Target, the molybdopterin synthase catalytic subunit from unclassified Pelagibacteraceae: MIKITKEGFSLEEEFKKIHSQKNGAYSFFLGTVRQDVNDNIDGIFLECYEDLAYNQLNKIKEDSVKKWNLSDCTIIHRIGDLRISEKIVLVIAAAPHRSDCIEACEYIIDTLKANVALWKFHIKGKEKKPVDQKKKDLDKYLSWGQIIS

Starting design, a 66-residue minibinder: SKEEEKKIEKRVKRKLERLLRRKFGKRLKKLDVYVKIPDGYLKIAIEVIDKDGNVYVLAKPFELKN

The predicted pose of the binder on its target:
């Protein structure tokens, strides 16, 4: 299952949905909102074009299922206003054997950070300040001054 | 106004599409460009897929200058 939502999620509820007697292993990744080391932030604001982000997540899931022969895979990503310590993202990889689950889960998270287009802002009081992300391969080809004029 | 924002969105989208199509040329398999202007930011999301299957993604907000 792929879900992009402003709502929270429950790890136990999502495990119950994916749990099956055919699975011998599950790997979980839970991302949460952490305090910034340089700024004392109240939270983050995440935004995306949902159709694009959904398609990007679905491609990651499909590639992972094929490569590691996963029996099932759940990716839930929150958007909107998220406060410090709130859950952001859940990945569950299910398979007969542990190495497939663990390797797939790592691939999914690494690829999600690289290939899913999300706009991120830090929230401080009433302000939302954009956060630079390390997705810069295209940035070097673009003359932003001419493009945004 | 919403009409002016939509005109800017279309212009920026068209410039980005033209530049990226020229840069990737025949290697380009898929190009998706999204431009949105809310809350004083120009929000841009780009996905490029080349014929080798490489994926290039950018998601960048710009503060609009007064």
């Amino acid at each position: 299952m792929i879900k992009i939502t402003k709502e929270g999620f429950s790890l136990e509820e999502e495990f119950k949905k994916i749990h099956s007697q055919k699975n011998g292993a599950y790997s979980f990744f839970l991302g949460t909102v952490r305090q910034d080391v340089n700024d004392n932030i109240d939270g983050i604001f995440l935004e995306c074009y949902e159709d694009l982000a959904y398609n990007q997540l679905n491609k990651i899931k499909e590639d992972s299922v094929k490569k590691w022969n996963l029996s099932d895979c759940t990716i839930i990503h929150r958007i909107g206003d998220l406060r410090i310590s709130e859950k952001i993202v859940l990945v569950i990889a299910a398979a007969p054997h542990r190495s497939d689950c663990i390797e797939a889960c790592e691939y999914i998270i690494d690829t999600l950070k690289a290939n899913v287009a999300l706009w991120k802002f830090h929230i401080k009081g009433k302000e939302k300040k954009p956060v630079d992300q390390k997705k810069k391969d295209l940035d070097k080809y673009l003359s932003w001054g001419q493009i945004i004029s | 106004s919403k009409e002016e924002e939509k005109k800017i969105e279309k212009r920026v989208k068209r410039k980005l599409e033209r530049l990226l199509r020229r840069k990737f040329g025949k290697r380009l398999k898929k190009l998706d460009v999204y431009v949105k202007i809310p809350d004083g930011y120009l929000k841009i999301a780009i996905e490029v897929i080349d014929k080798d299957g490489n994926v290039y993604v950018l998601a960048k907000p710009f503060e609009l200058k007064n």

The site combines a helical region of the target, including Leu138, Leu142, Trp144 and Ile147, with a strand bearing Trp119 and Phe121. The binder lays its helix against the former, while its three strands extend across Trp119 to Tyr49 and Leu52. All mutations are in the binder, and three-letter residue names refer to the target unless marked otherwise. Structures and binding effects alike come from computation, not measurement.

The first design changes isoleucine 8 to methionine and tyrosine 41 to phenylalanine. The isoleucine has no steady contact; the tyrosine rests on Phe121 and Pro130 and hydrogen-bonds to the Lys128 backbone. Predicted binding improves, and both mutations are kept. The methionine reaches Ile148, and the phenylalanine retains the ring contacts, so added nonpolar packing may outweigh the lost hydrogen bond.

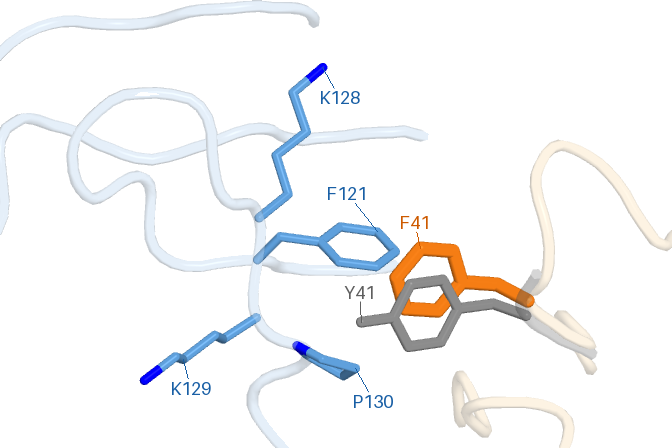
Tyrosine 41 to phenylalanine near Phe121, Lys128 and Pro130, with the old side chain gray, the new one orange and target residues blue. Here and below, any dashes link polar atoms that lie close in one sampled model; a bond that most other predictions lack is treated as absent in the text.

The next design returns phenylalanine 41 to tyrosine, beside Phe121 and Pro130, and changes phenylalanine 62 to isoleucine, against Trp144 and Ile148. The computed effect on binding is neutral, and neither is retained. The Lys128 hydrogen bond returns and the isoleucine touches both earlier partners, suggesting that position 62 needs no ring.

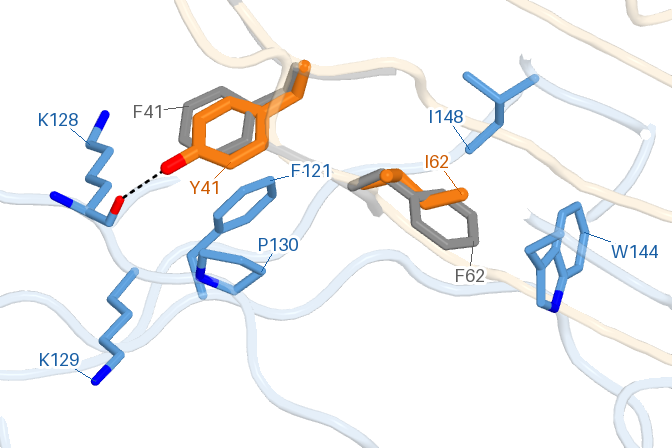
Phenylalanine 41 to tyrosine and phenylalanine 62 to isoleucine, with Phe121, Lys128, Trp144 and Ile148.

Phenylalanine 62 to isoleucine recurs with lysine 6 to glutamate and aspartate 32 to valine, two positions lacking steady contacts. Modelled binding is stronger, and all three carry forward. The valine meets Leu52, while the glutamate stays off the target. Replacing a carboxylate with a hydrophobic group beside leucine plausibly helps, although that change is not isolated.

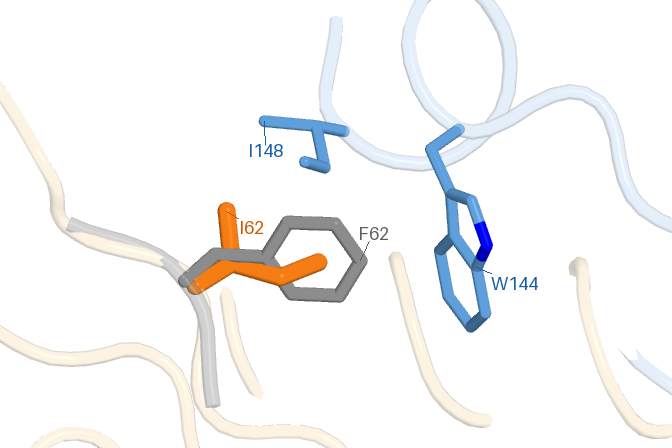
Phenylalanine 62 to isoleucine beside Trp144 and Ile148.

Another design combines tyrosine 34 to histidine, isoleucine 37 to valine and valine 55 to isoleucine. Beforehand, position 34 touches Tyr49 and Trp119, position 55 touches Asn115, and position 37 has no partner. The combination appears unfavorable to predicted binding and is dropped. Position 55 gains Lys59, but the histidine loses Trp119, perhaps because its smaller ring cannot span both aromatics.

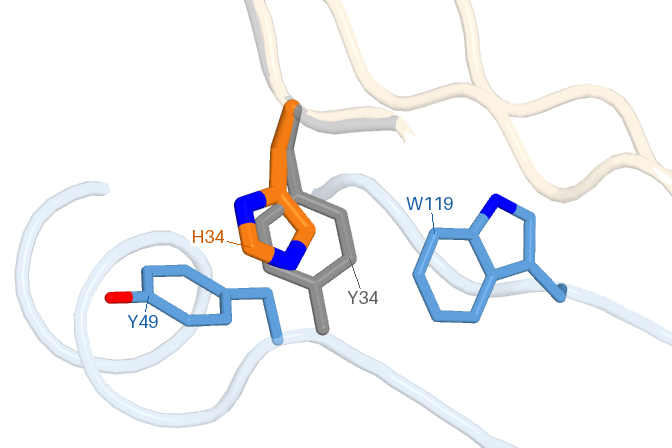
Tyrosine 34 to histidine beside Tyr49 and Trp119.

Valine 12 to glutamate and lysine 43 to methionine follow. The valine contacts Ile147; the lysine lies along Trp119 and Phe121 and forms a salt bridge with Glu47. Bearing both, the binder is expected to bind far less strongly, and they are discarded. No reliable pose emerges, but removing an ion pair and placing charge against isoleucine could each be costly.

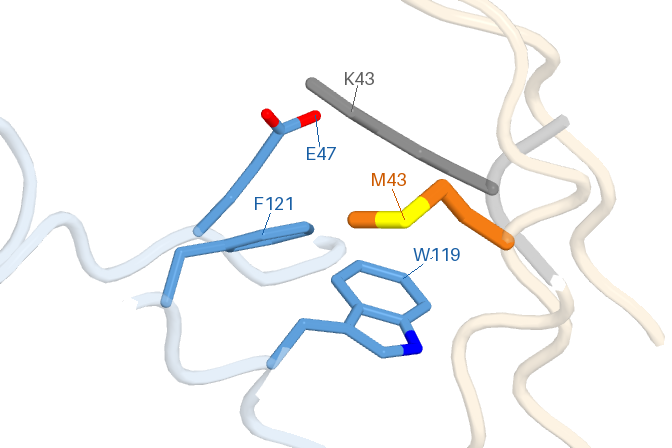
Lysine 43 to methionine with Glu47, Trp119 and Phe121.

The next mutations are phenylalanine 41 to tryptophan, alanine 45 to phenylalanine and valine 57 to tyrosine. The original phenylalanine touches Phe121 and Pro130, the alanine Trp119, and the valine Asn115 and Ala117. Predicted binding deteriorates sharply, so none is kept. The binder cannot be placed with confidence; three enlarged side chains may overcrowd the interface.

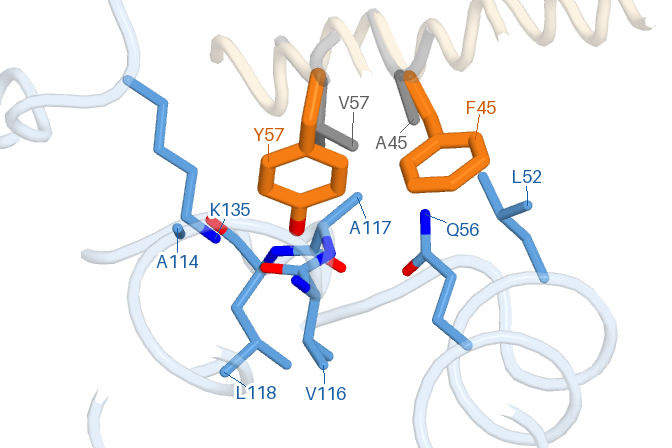
Valine 57 to tyrosine and alanine 45 to phenylalanine, laid onto the earlier design's pose, near Leu52, Gln56, Ala117 and Leu118.

Leucine 20 to aspartate is paired with tyrosine 34 to arginine. The leucine grazes Leu138 and Leu142, and the tyrosine spans Tyr49 and Trp119. The effect on modelled binding is strongly negative, and the pair is rejected. The arginine gains a salt bridge with Asp51 but leaves Trp119, while the aspartate only brushes Tyr141. Stripping water from a carboxylate near these leucines probably adds a penalty.

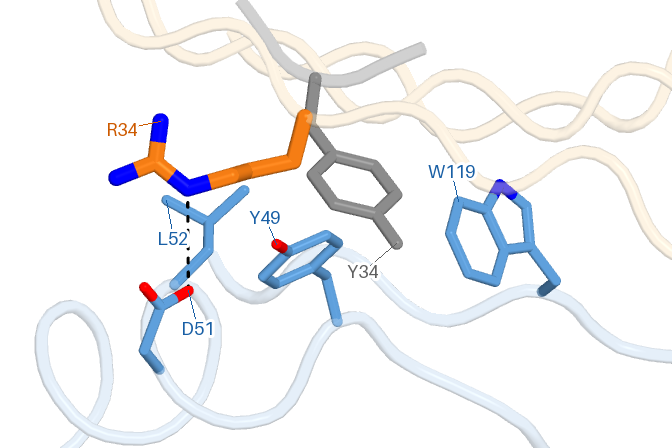
Tyrosine 34 to arginine among Tyr49, Asp51, Leu52 and Trp119.

A further design changes arginine 11 to lysine, valine 32 to aspartate and phenylalanine 41 to tyrosine. The old residues contact the Ser149 backbone, Leu52, and Phe121 with Pro130, respectively. Computed binding is weaker, and the best design so far stands. The lysine preserves the Ser149 hydrogen bond and the tyrosine was tolerated earlier, making the aspartate's loss of Leu52 the likeliest cause.

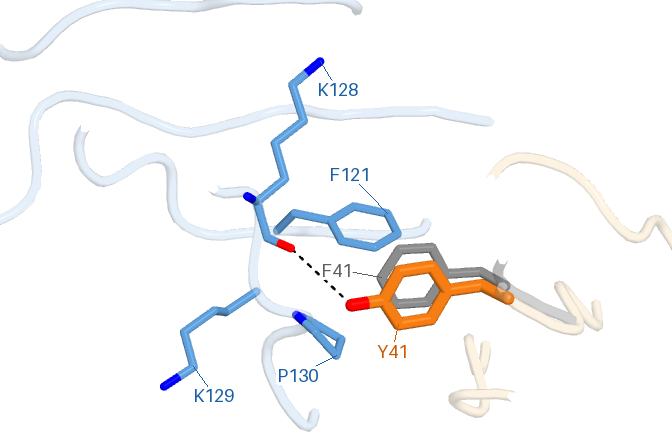
Phenylalanine 41 to tyrosine near Phe121, Lys128 and Pro130.

Next come leucine 19 to serine and proline 61 to alanine. The leucine touches Leu142, and the proline Trp119, Phe121 and Pro130. Placed in the best design so far, the pair seems favorable to predicted binding and is adopted. The alanine keeps Phe121, and backbone hydrogen bonds form from the serine to Tyr141 and from binder Lys60 to Trp119. Removing proline's constraint may let the strand align better with the target.

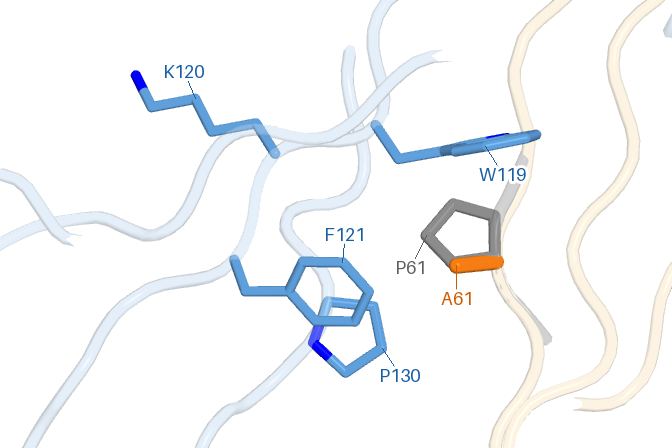
Proline 61 to alanine near Trp119, Phe121 and Pro130.

Leucine 20 to methionine, phenylalanine 41 to glutamate and lysine 60 to asparagine are introduced together. The leucine contacts Tyr141 and Leu142, the phenylalanine Phe121 and Pro130, and the lysine Trp119, Asp139 and Trp144. This binder is predicted to bind much less strongly and is set aside. Its pose is uncertain, though exchanging an aromatic ring for charge on a nonpolar patch is a plausible liability.

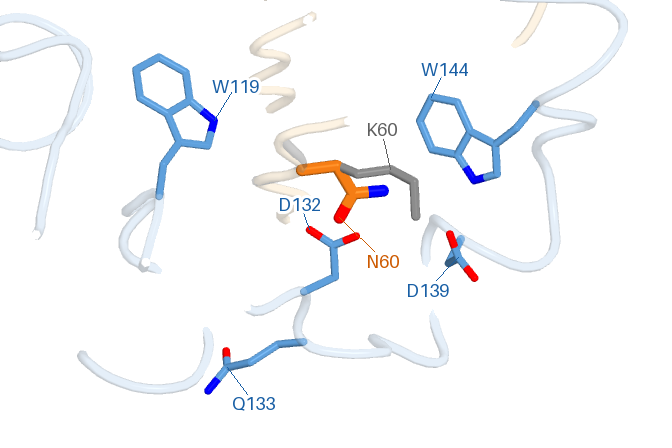
Lysine 60 to asparagine with Trp119, Asp139 and Trp144.

The following design carries lysine 10 to arginine, tyrosine 34 to aspartate and proline 38 to serine. Only the tyrosine has steady partners, Tyr49 and Trp119. Modelled binding deteriorates, and the set is dropped. The arginine remains free and the serine skims Glu47. The aspartate loses Trp119, again suggesting that a broad ring suits this position.

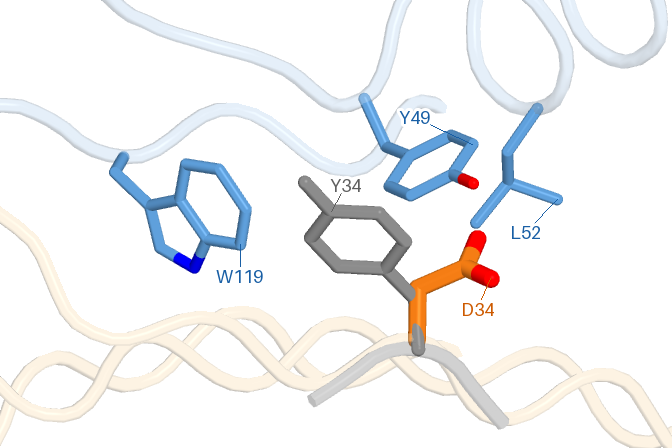
Tyrosine 34 to aspartate near Tyr49, Leu52 and Trp119.

Lysine 15 to methionine accompanies alanine 61 to phenylalanine. The lysine lies on Ile147 and hydrogen-bonds to Ser149 and the Gln146 backbone; the alanine touches Phe121. The computed effect is strongly negative, and neither is kept. The methionine forfeits both hydrogen bonds. The new ring contacts Phe121 and Pro130 while binder Phe41 loses Phe121, which suggests competition for one surface.

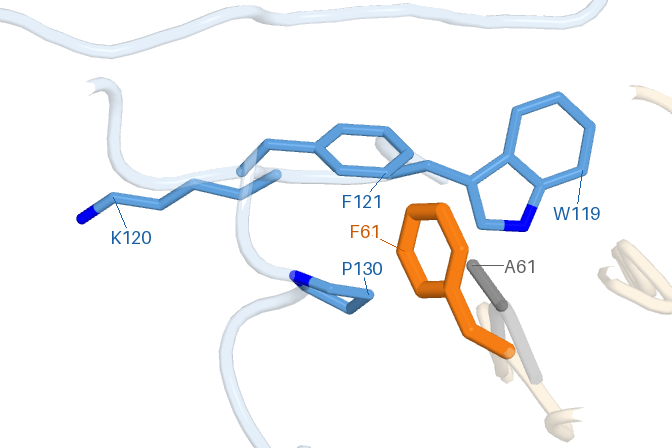
Alanine 61 to phenylalanine near Trp119, Phe121 and Pro130.

Another design makes lysine 26 to arginine, proline 38 to serine and valine 55 to isoleucine mutations. Only the valine has a steady contact, with Asn115. Predicted binding is stronger, and all three are retained. The isoleucine adds Lys59, the serine lightly touches Glu47, and the arginine stays clear. Extra packing or a less constrained strand may be responsible, despite binder Asp39 approaching the like-charged Glu47.

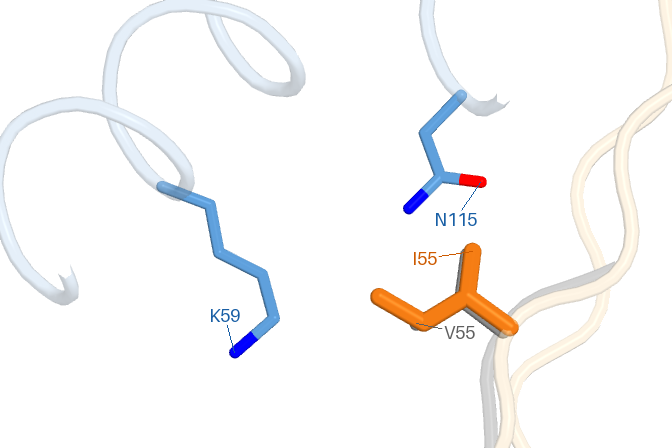
Valine 55 to isoleucine beside Lys59 and Asn115.

Tyrosine 34 to aspartate is then combined with lysine 60 to asparagine. The tyrosine spans Tyr49 and Trp119; the lysine pairs with Asp139, lies on Trp144 and makes a backbone hydrogen bond to Trp119. The pair appears highly unfavorable to modelled binding and is discarded. The aspartate loses Trp119 and the asparagine scarcely reaches either tryptophan, so reduced coverage of these rings may explain the decline.

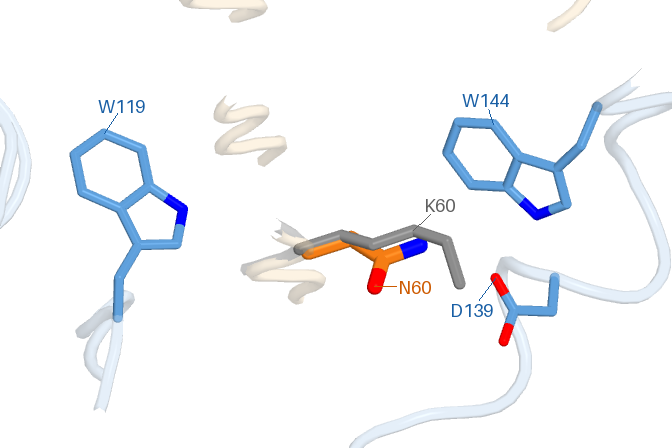
Lysine 60 to asparagine beside Trp119, Asp139 and Trp144.

The next design changes leucine 16 to methionine, tyrosine 34 to tryptophan and valine 57 to glutamine. The leucine touches Leu142, Trp144 and Ile147, the tyrosine Tyr49 and Trp119, and the valine Asn115 and Ala117. The binder is expected to bind far less strongly, and none is adopted. All those partners remain, and the glutamine adds a hydrogen bond to the Ala114 backbone. Binder Leu58 loses Asp139, but the contacts do not readily explain so large a decline.

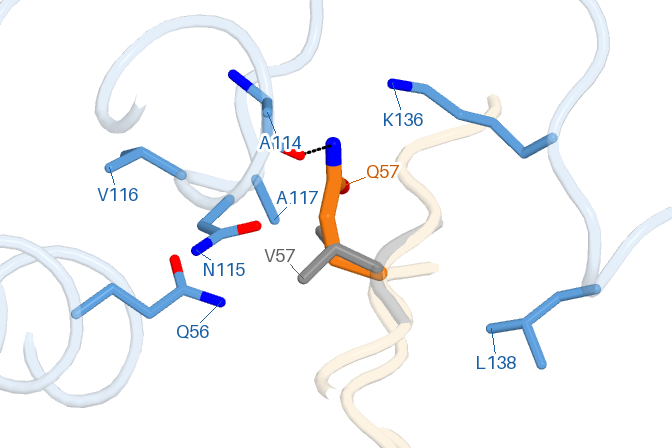
Valine 57 to glutamine near Ala114, Asn115 and Ala117.

Methionine 8 to lysine, asparagine 54 to glutamate and isoleucine 62 to lysine follow. The methionine now only grazes Ile148, the asparagine has no partner, and the isoleucine rests on Trp144. Computed binding deteriorates, and the set is rejected. Binder Lys8 hydrogen-bonds to the Ile148 backbone, while binder Lys62 trades Trp144 for Ile148, probably sacrificing useful hydrophobic packing.

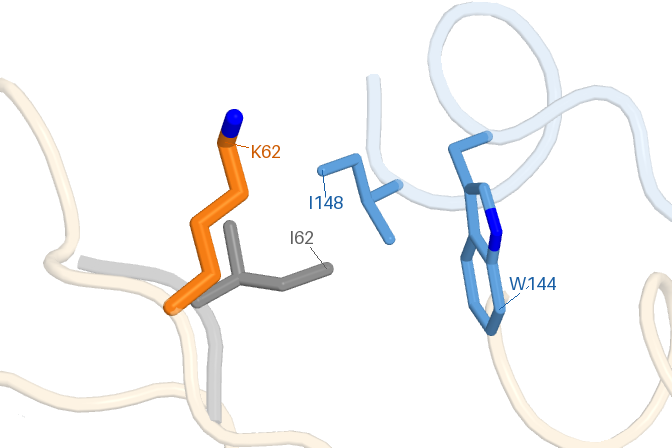
Isoleucine 62 to lysine beside Trp144 and Ile148.

A further design combines glutamate 5 to aspartate, serine 19 to isoleucine and lysine 60 to glutamate. Position 5 is free, the serine brushes Tyr141 and Leu142, and the lysine engages Trp119, Asp139 and Trp144. The predicted effect is neutral, and none carries forward. Binder Glu60 keeps the backbone bond to Trp119 but faces the like charge of Asp139. New packing between the isoleucine and Ile147 may compensate.

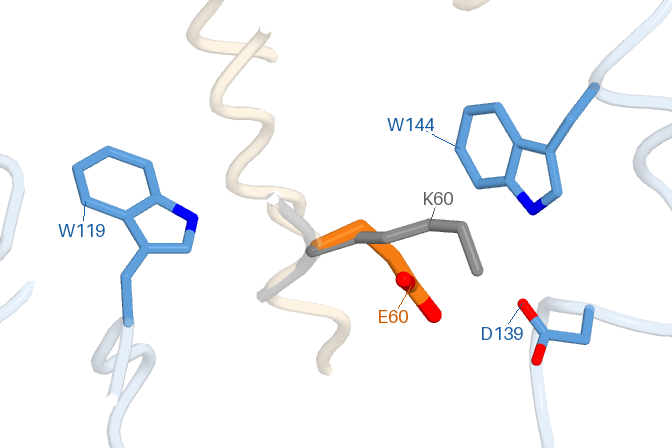
Lysine 60 to glutamate with Trp119, Asp139 and Trp144.

Phenylalanine 24 to leucine joins alanine 61 to valine and isoleucine 62 to leucine. The phenylalanine contacts Leu138 and Tyr141, the alanine Phe121 and Pro130, and the isoleucine Trp144. Modelled binding is about the same, so the best design so far stands. Position 24 loses Leu138 and binder Lys60 loses its backbone bond, while the valine gains Trp119 and position 62 keeps Trp144. These changes may roughly cancel.

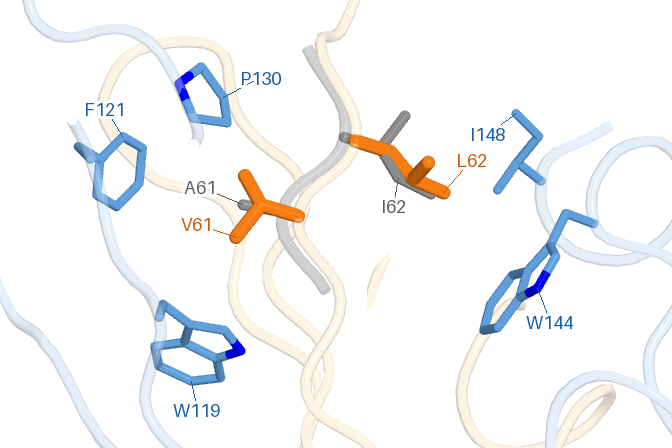
Alanine 61 to valine and isoleucine 62 to leucine, with Trp119, Phe121, Pro130 and Trp144.

The best design overall is predicted to bind far better than the start. It carries binder Glu6, Met8, Ser19, Arg26, Val32, Ser38, Phe41, Ile55, Ala61 and Ile62.

Final sequence: SKEEEEKMEKRVKRKLERSLRRKFGRRLKKLVVYVKISDGFLKIAIEVIDKDGNIYVLAKAIELKN

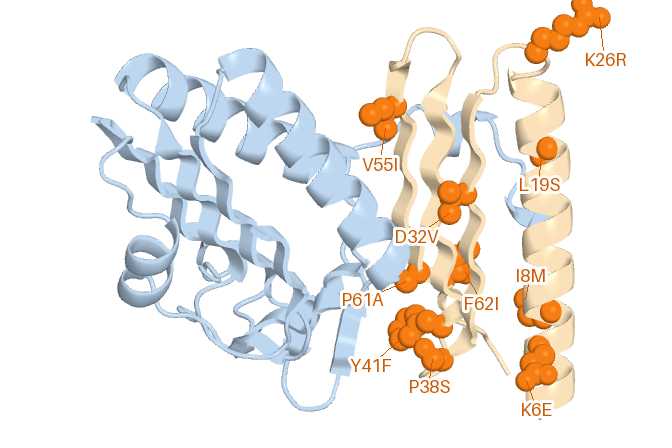
The final complex, with the target pale blue, the binder pale orange and side chains that differ from the start as orange spheres.

The predictions favor closely fitted nonpolar side chains, although grouped mutations leave individual contributions uncertain. Binder Leu16, Leu20, Ile44, Ile46, Leu58 and Ile62 cover the target's Leu138, Leu142 and Trp144. Along the binder's strands, the preferred residues are valine at 32 against Leu52, tyrosine at 34 across Tyr49 and Trp119, phenylalanine or tyrosine at 41, isoleucine at 55, and compact side chains at 45, 57 and 61.

The favored polar contacts are binder Lys15 with the target's C-terminal end, binder Lys43 with Glu47, and backbone hydrogen bonding to Trp119. The salt bridge from binder Lys60 appears replaceable, though both designs with asparagine there fare poorly. The predictions argue against replacing binder Tyr34, placing bulky rings at binder positions 45, 57 or 61, and introducing charge at 12, 20, 32, 41 or 62.